# A nanobody against a Polynucleobacter carboxypeptidase regulatory-like domain-containing protein

The starting design is a 121-residue nanobody that meets its target, a carboxypeptidase regulatory-like domain-containing protein from Polynucleobacter, with all three CDR loops and part of its framework. All structures and binding effects here are computed, and none has been tested experimentally.

Target sequence: MKRYIVGLYLALMPLLSMAQLPPLQVSNEIRFIEGGVGLSESNAIEMEAKHWPVLLEFSQTNANKSEWVSNIVLLLKDANGVQLLSRQVDGPLILLDLKPGKYSSEATFGNQKLVNSFYVKNGEHKKININWK

Starting nanobody: DVQLQESGGGSVQAGGSLTLSCTASGLVFRINYMGWYRQAPGKERELIATISRDGSTSYKDSVQGRFIITRDNTGDNTKSTVTLQMNRLKPEDTAVYYCNTWSFYPRKDTWGQGTRVTVSS

Co-folded model of the target and the binder:
Amino acid sequence: MKRYIVGLYLALMPLLSMAQLPPLQVSNEIRFIEGGVGLSESNAIEMEAKHWPVLLEFSQTNANKSEWVSNIVLLLKDANGVQLLSRQVDGPLILLDLKPGKYSSEATFGNQKLVNSFYVKNGEHKKININWK
Amino acid sequence: DVQLQESGGGSVQAGGSLTLSCTASGLVFRINYMGWYRQAPGKERELIATISRDGSTSYKDSVQGRFIITRDNTGDNTKSTVTLQMNRLKPEDTAVYYCNTWSFYPRKDTWGQGTRVTVSS
């Protein structure tokens, strides 16, 4: 039976793969990685966040339990009001390559919009939780 | 601060393979990511593959499964070399390919001179 050899060969190939992040993307010269759907992807992003300037995390608190939420419409601006990013985030996590400075975010979950301001310091790795009640 | 030496490229028929190489030297300890962009005639430059300092990779959907980025792990801390293996090449992969490195602090990019890849039908 020749076909069992093909199955064994395929099972070995995933063991040689390096760890993989979601695609790195660019918008208005801002590099970002979005995702975190599933444990493997969320762990990879949270590990990479140790090197990135900013991680935004989106969650909702219901009955004293917080859970990650996705499909957030995110608008990010710099201190001069220049739009840096405007998208629906694919997942509860987004890594952002932001230079030191002040920023504002508008994050919309369903019909609920939250506005946040934050500062990035040189060499900082900041995690920001945006939470809807 | 960082200098890039690119090699590889050239012409190949559709379905063929090519390998690009990029070696960074200088202040390589500052590099957070290395990777490739490409620019086809009349198009914007697009990011297609990256590798982090820790070896994590990412790919644009159009090259996922066909292109493989790897990093030389020889332990030479004065240089960092990455390789892009490009398989099952298509005419739409025809472009100038640019090696790129970037750092977060300070936020800085370094670009290679570009390597032409031509895929004929």

Residues are numbered sequentially along each chain, without an antibody numbering scheme. The binder's CDR2 runs beside the target loop from Ala19 to Leu24, while CDR1 faces the target's Glu48, His51 and Trp52. CDR3 reaches across to target Pro53, Asp97 and the loop around Gly123, and binder Arg107 and Asp109 form salt bridges with target Asp97 and Arg31, respectively.

Each candidate adds substitutions to the best design so far and is compared with it. Substituted residues always belong to the binder.

## The surface around the target's Trp52

The first candidate changes Gly55 to Lys, Ser56 to Asp and Phe104 to Trp. Gly55 grazes target Ala19, Ser56 rests on target Leu21, and Phe104 nestles among the target's His51, Trp52, Pro53 and Asp97. Computed binding goes down sharply. The complex cannot be modeled reliably, so explanations are tentative: tryptophan may be too large, or aspartate may sit poorly against a leucine.

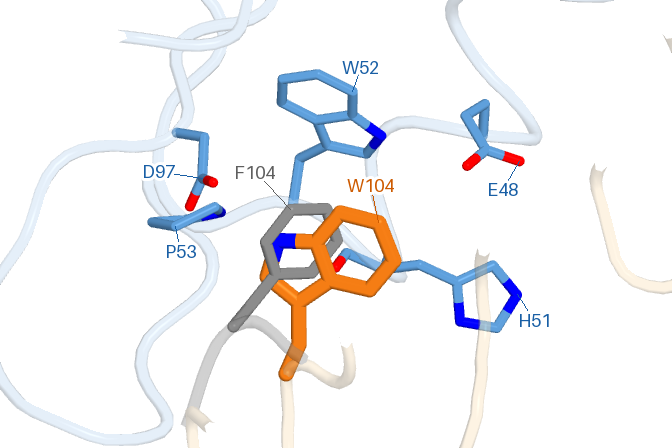
Phe104 to Trp, with the old side chain in gray, the new one in orange, and target Glu48, His51, Trp52, Pro53 and Asp97 in blue. Only one of the repeated predictions is pictured each time, with dashes for its possible hydrogen bonds; the text follows the consensus of the predictions, so the two can differ.

Next come Tyr33 to Leu, Asn100 to Trp and Phe104 to Leu. Tyr33 lies against target Leu24 and Trp52 and hydrogen-bonds to Glu48 and Trp52, while Asn100 only brushes target Arg31. Phe104 has the contacts just described. Predicted affinity is much lower, again without a dependable pose. Losing aromatic rings near Trp52 could be responsible, as could the added bulk at position 100.

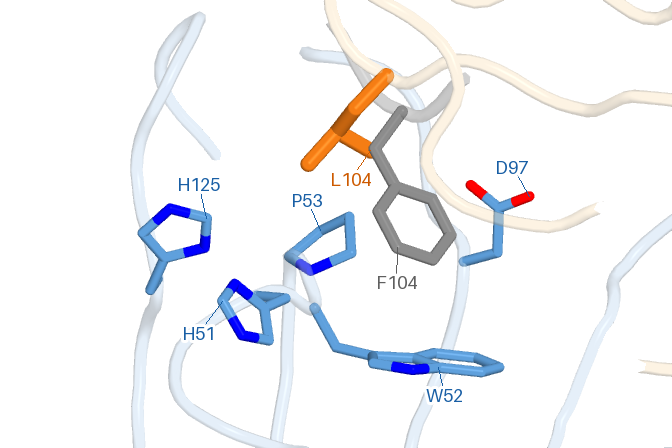
Phe104 to Leu, laid onto the earlier design's pose, with target His51, Trp52, Pro53, Asp97 and His125.

Another candidate pairs Tyr33 to Gly with Ser58 to Arg. Tyr33 spans target Leu24, Glu48 and Trp52, and Ser58 touches target Pro23 and hydrogen-bonds to the Leu24 backbone. It underperforms badly in silico, and its placement is uncertain. A long, charged arginine may suit that nonpolar stretch poorly, though the glycine could also contribute.

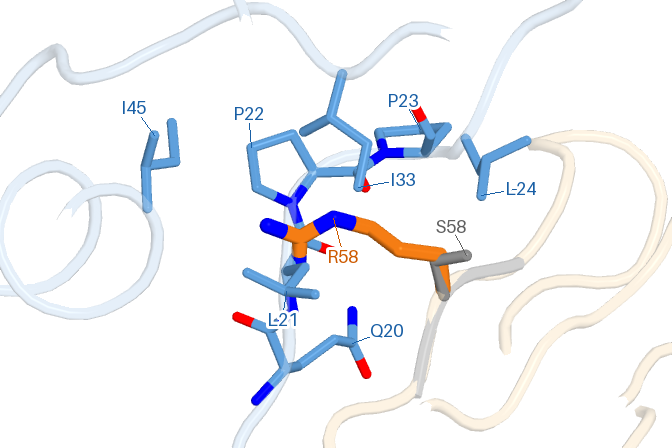
Ser58 to Arg, laid onto the earlier design's pose, beside target Gln20 through Leu24.

Asp54 to Asn and Phe104 to Tyr are both conservative substitutions. Asp54 hydrogen-bonds to target His51 but lies near the like charge of Glu48, and Phe104 sits beside target Trp52 and Pro53. Predicted binding is greatly reduced. No trustworthy pose emerges to explain why, although the site around Phe104 may not accommodate an added hydroxyl.

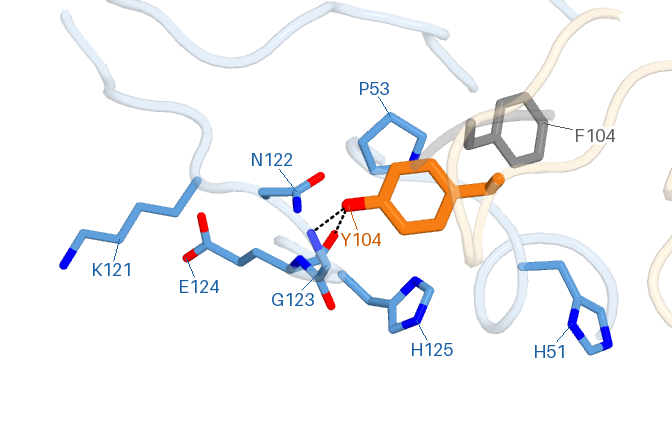
Phe104 to Tyr, with target His51, Pro53 and Lys121 through His125.

Tyr33 to Asp comes with Tyr59 to Glu. The former tyrosine contacts target Leu24, Glu48 and Trp52, whereas the latter merely skims target Gln20 and Pro23. Computed binding falls steeply, and the model finds no convincing arrangement. One plausible cause is repulsion between the new Asp33 and the target's Glu48.

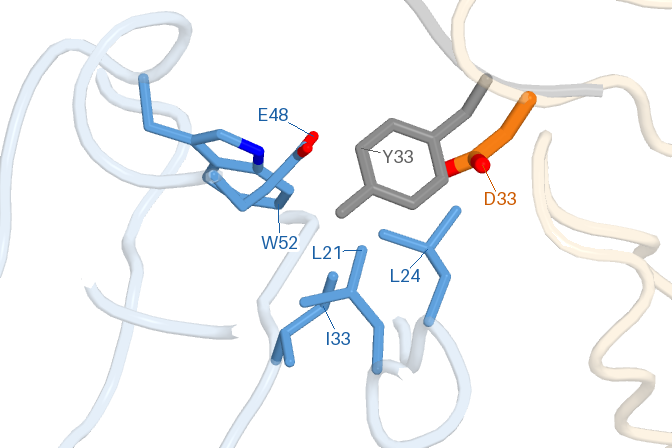
Tyr33 to Asp, with target Leu21, Leu24, Ile33, Glu48 and Trp52.

## CDR2 along the target's Ala19 to Leu21

This candidate changes Ser56 to Ala and Thr57 to Val. Ser56 leans on target Leu21, and the Thr57 backbone hydrogen-bonds to the backbones of target Ala19 and Leu21. Predicted binding is improved, making this the best design so far, and both substitutions are carried forward.

Ala56 keeps the Leu21 contact, while Val57 preserves the backbone pairing and also rests against target Gln20. Each substitution removes a hydroxyl with little change in size, which probably lowers the cost of shedding water at this surface. Their separate contributions are unknown.

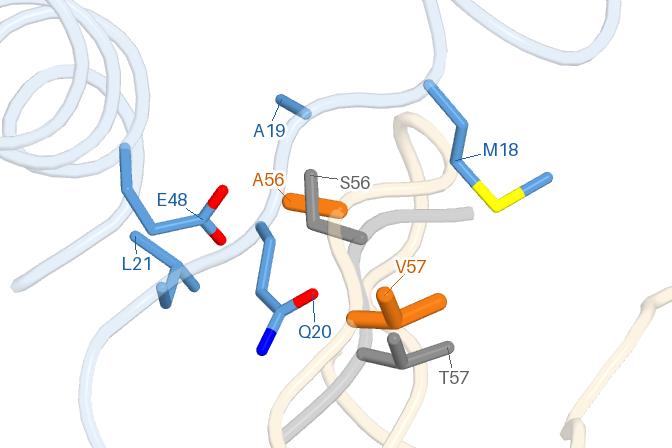
Thr57 to Val and Ser56 to Ala, with target Met18 through Leu21 and Glu48.

## CDR3 and its neighbors across the interface

Val57 to Tyr, Phe104 to Leu and Arg107 to Met are tried together. Val57 pairs with the target backbone and touches Gln20, and Phe104 fills its site beside target Trp52. Arg107 forms the salt bridge to target Asp97, lies against Lys99 and hydrogen-bonds to the Glu29 backbone. The candidate underperforms by a wide margin in silico.

Tyr57 retains the backbone pairing, but Leu104 touches only target Asp97. Met107 lies along target Asp97, Leu98 and Lys99 without arginine's salt bridge or hydrogen bond. The CDR3 losses are the likelier explanation.

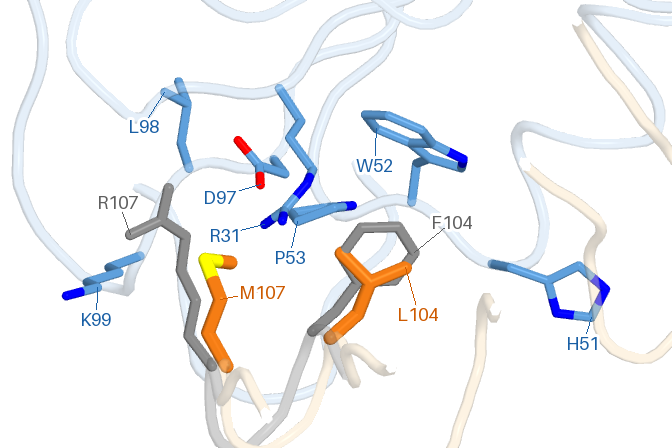
Arg107 to Met and Phe104 to Leu, with target Arg31, His51 through Pro53 and Asp97 through Lys99.

The next pair is Tyr33 to Leu and Arg107 to Val, replacing the residues that hydrogen-bond to target Glu48 and Trp52 and bridge to target Asp97, respectively. Predicted affinity is far lower. Leu33 keeps only the contact with target Leu24, and Val107 touches Asp97 without complementing its charge. Nonpolar contact seems a poor replacement for these polar interactions, though either substitution could dominate.

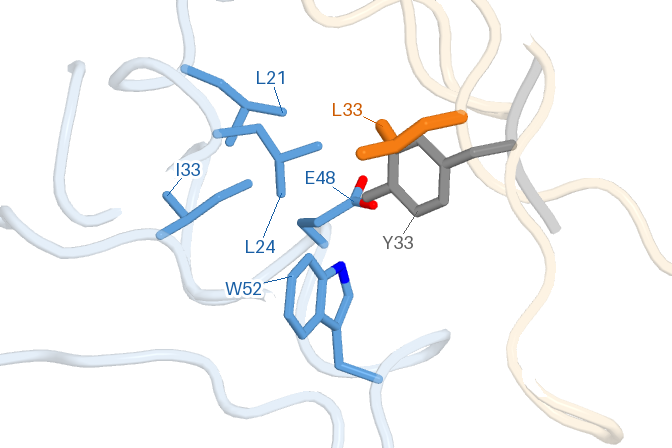
Tyr33 to Leu, with target Leu21, Leu24, Ile33, Glu48 and Trp52.

Phe104 to Leu now accompanies Tyr105 to Met. Phe104 covers target His51, Trp52, Pro53 and Asp97. Tyr105 stretches across target Pro53, Pro100, Asn122, Gly123 and His125, and hydrogen-bonds to the Glu124 backbone. Computed binding goes down a long way.

Neither replacement reaches target Pro53, and Met105 retains only Gly123 and His125. Across the interface, binder Val57 loses its backbone bond to target Leu21. Flat aromatic rings often stack well on proline, which may explain why aliphatic side chains serve less well here.

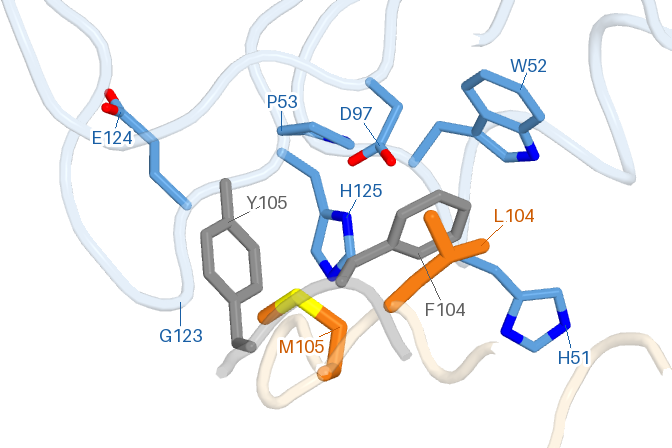
Tyr105 to Met and Phe104 to Leu, with target His51 through Pro53, Asp97 and Gly123 through His125.

Another candidate combines Asp54 to Ser with Tyr105 to Ser. Asp54 touches and hydrogen-bonds to target His51, and Tyr105 bridges target Pro53, Pro100 and the Gly123 loop. Predicted binding is severely reduced. Ser54 switches its hydrogen bond to target Glu48, while Ser105 makes just a hydrogen bond to the target's Gly123 backbone. Losing the tyrosine's broad contact surface is probably the larger cost.

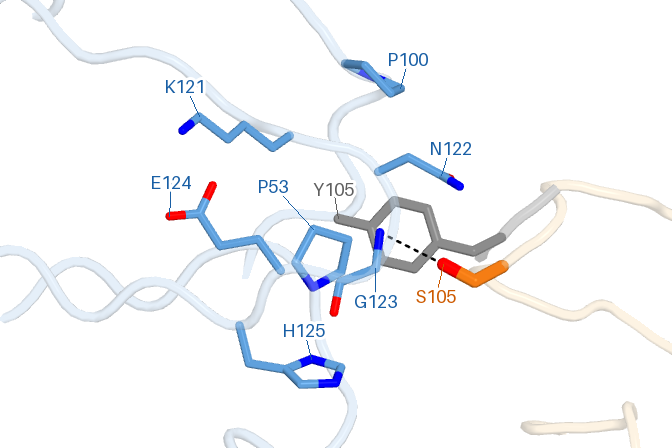
Tyr105 to Ser, with target Pro53, Pro100 and Lys121 through His125.

## CDR1 and the target's Glu48 helix

Here the substitutions are Tyr33 to His, Ser52 to Thr and Phe104 to Leu. Tyr33 and Ser52 both hydrogen-bond to target Glu48, Tyr33 also engages target Leu24 and Trp52, and Phe104 sits against target His51 and its neighbors. Predicted affinity is lower.

His33 still bonds to Glu48 but misses Leu24 and Trp52. Thr52 touches Glu48 without a hydrogen bond, Leu104 loses His51, and CDR2 gives up side-chain contacts with target Gln20 and Leu21. Several modest losses may be adding up.

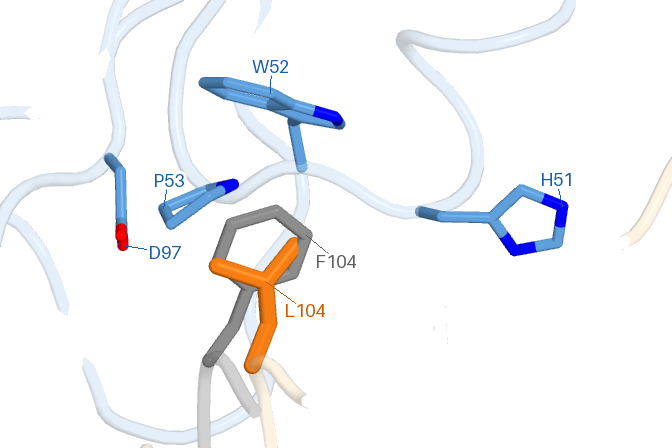
Phe104 to Leu, with target His51, Trp52, Pro53 and Asp97.

Tyr33 to His is then paired with Tyr105 to Ala, replacing one ring beside target Leu24, Glu48 and Trp52 and another across target Pro53, Pro100 and the Gly123 loop. In silico, this candidate underperforms heavily. His33 holds only its bond to Glu48, and Ala105 scarcely reaches target Asn122 and Gly123. As with methionine and serine, the likely problem at position 105 is the surface left uncovered.

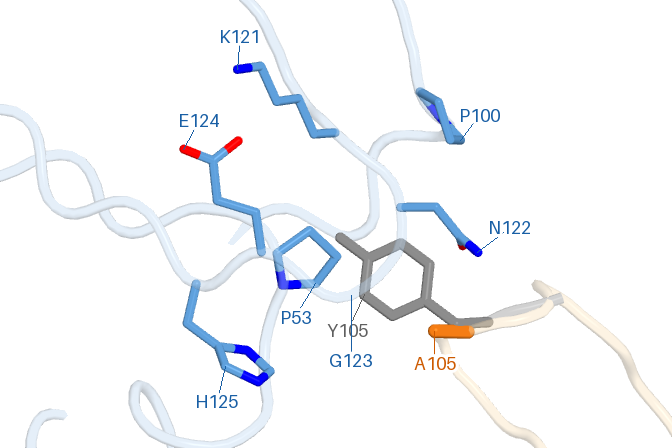
Tyr105 to Ala, with target Pro53, Pro100 and Lys121 through His125.

The following candidate changes Asn32 to Asp and Tyr33 to Ala. Asn32 lightly touches target His51, and Tyr33 has its contacts with target Leu24, Glu48 and Trp52. Computed binding goes up, and both substitutions pass into the best design so far.

Neither new residue contacts the target consistently. Binder Ser58 loses its contact with target Leu21 and gains hydrogen bonds to the Pro22 and Leu24 backbone, but similar bonds appeared in the previous candidate, so the contacts do not explain the gain. Tyr33 is dispensable in this setting, which cautions against blaming earlier losses on its removal alone.

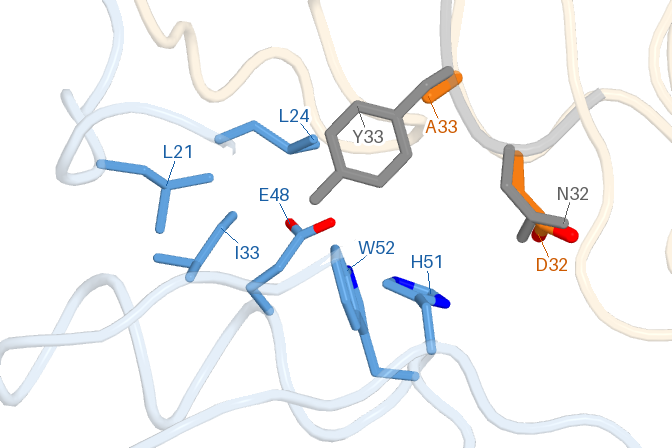
Tyr33 to Ala and Asn32 to Asp, with target Leu21, Leu24, Ile33, Glu48, His51 and Trp52.

## Around the target's Pro23 and Arg31

Ser58 to Ala is combined with Asp109 to His. Ser58 hydrogen-bonds to the backbone of target Pro22 and Leu24, and Asp109 forms the salt bridge with target Arg31. Predicted binding is drastically reduced, with no reliable pose to inspect. Removing Arg31's negative partner is a plausible cause, though alanine also gives up the serine's hydrogen bonds.

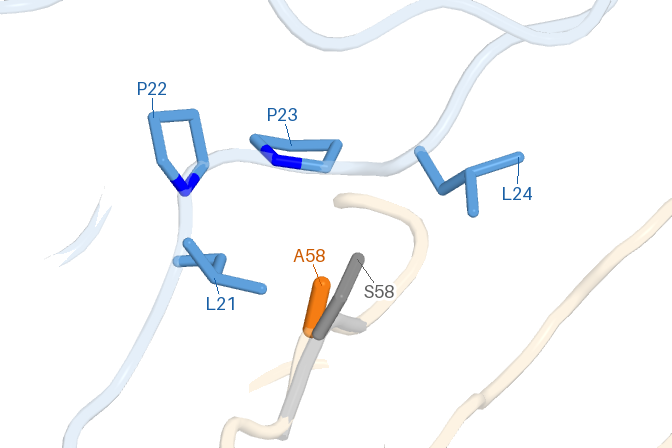
Ser58 to Ala, laid onto the earlier design's pose, with target Leu21 through Leu24.

A further candidate changes Ala33 to Tyr, Asp54 to Ser and Ser58 to Val. Ala33 has no persistent partner, Asp54 bonds to target His51, and Ser58 bonds to the target backbone at Pro22 and Leu24. It outperforms the best design so far in silico, and all three substitutions are kept.

Tyr33 restores the hydrogen bonds to target Glu48 and Trp52 and lies against Leu21 and Trp52. Ser54 bonds to Glu48, replacing a like charge with a donor. Val58 trades hydrogen bonds for nonpolar contact with target Leu21, Pro23 and Leu24, so a hydroxyl is not required there. Each change could help, but none is isolated. Ser54's presence here also suggests that Ser105 caused the earlier drop when those two were paired.

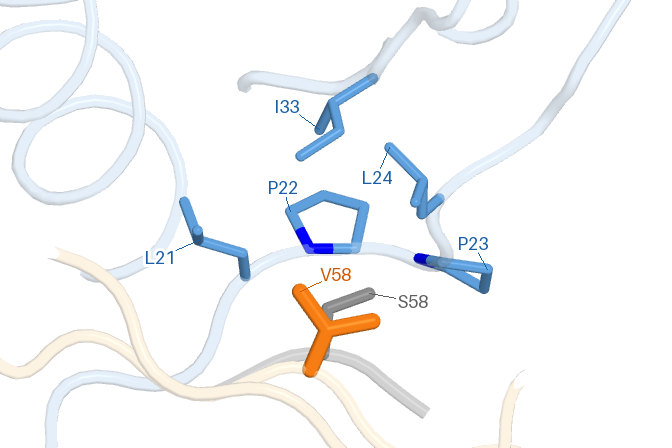
Ser58 to Val, with target Leu21 through Leu24 and Ile33.

## The resulting interface

This last candidate is the overall best, with a confidently modeled interface and far higher predicted affinity than the start. It carries Asn32 to Asp, Asp54 to Ser, Ser56 to Ala, Thr57 to Val and Ser58 to Val.

Final nanobody: DVQLQESGGGSVQAGGSLTLSCTASGLVFRIDYMGWYRQAPGKERELIATISRSGAVVYKDSVQGRFIITRDNTGDNTKSTVTLQMNRLKPEDTAVYYCNTWSFYPRKDTWGQGTRVTVSS

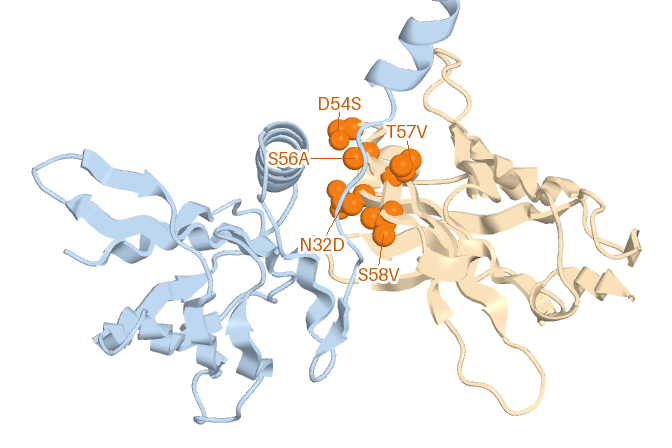
The whole final complex, with the target in pale blue, the binder in pale orange, and side chains that differ from the start as orange spheres.

The predictions favor a binder that keeps its CDR3 anchors: Phe104 against target His51, Trp52 and Pro53, Tyr105 across target Pro53, Pro100 and the Gly123 loop, and the salt bridges from Arg107 to target Asp97 and from Asp109 to target Arg31. Every candidate altering one of these underperforms in silico, although always with other substitutions present. Binder Leu47 and Trp102, never varied, cover target Leu24.

Along the target's Ala19 to Leu24, the predictions favor small nonpolar side chains at binder positions 56 to 58, with the backbone pairing at 57 intact. Near target Glu48, the best design uses neutral hydrogen-bond donors, namely Ser52, Ser54 and Tyr33, although alanine can serve at 33 alongside Asp32. The modeled results argue against charges at binder positions 33, 56 and 58, against replacing the aromatic residues at 104 and 105, and against giving up either salt bridge.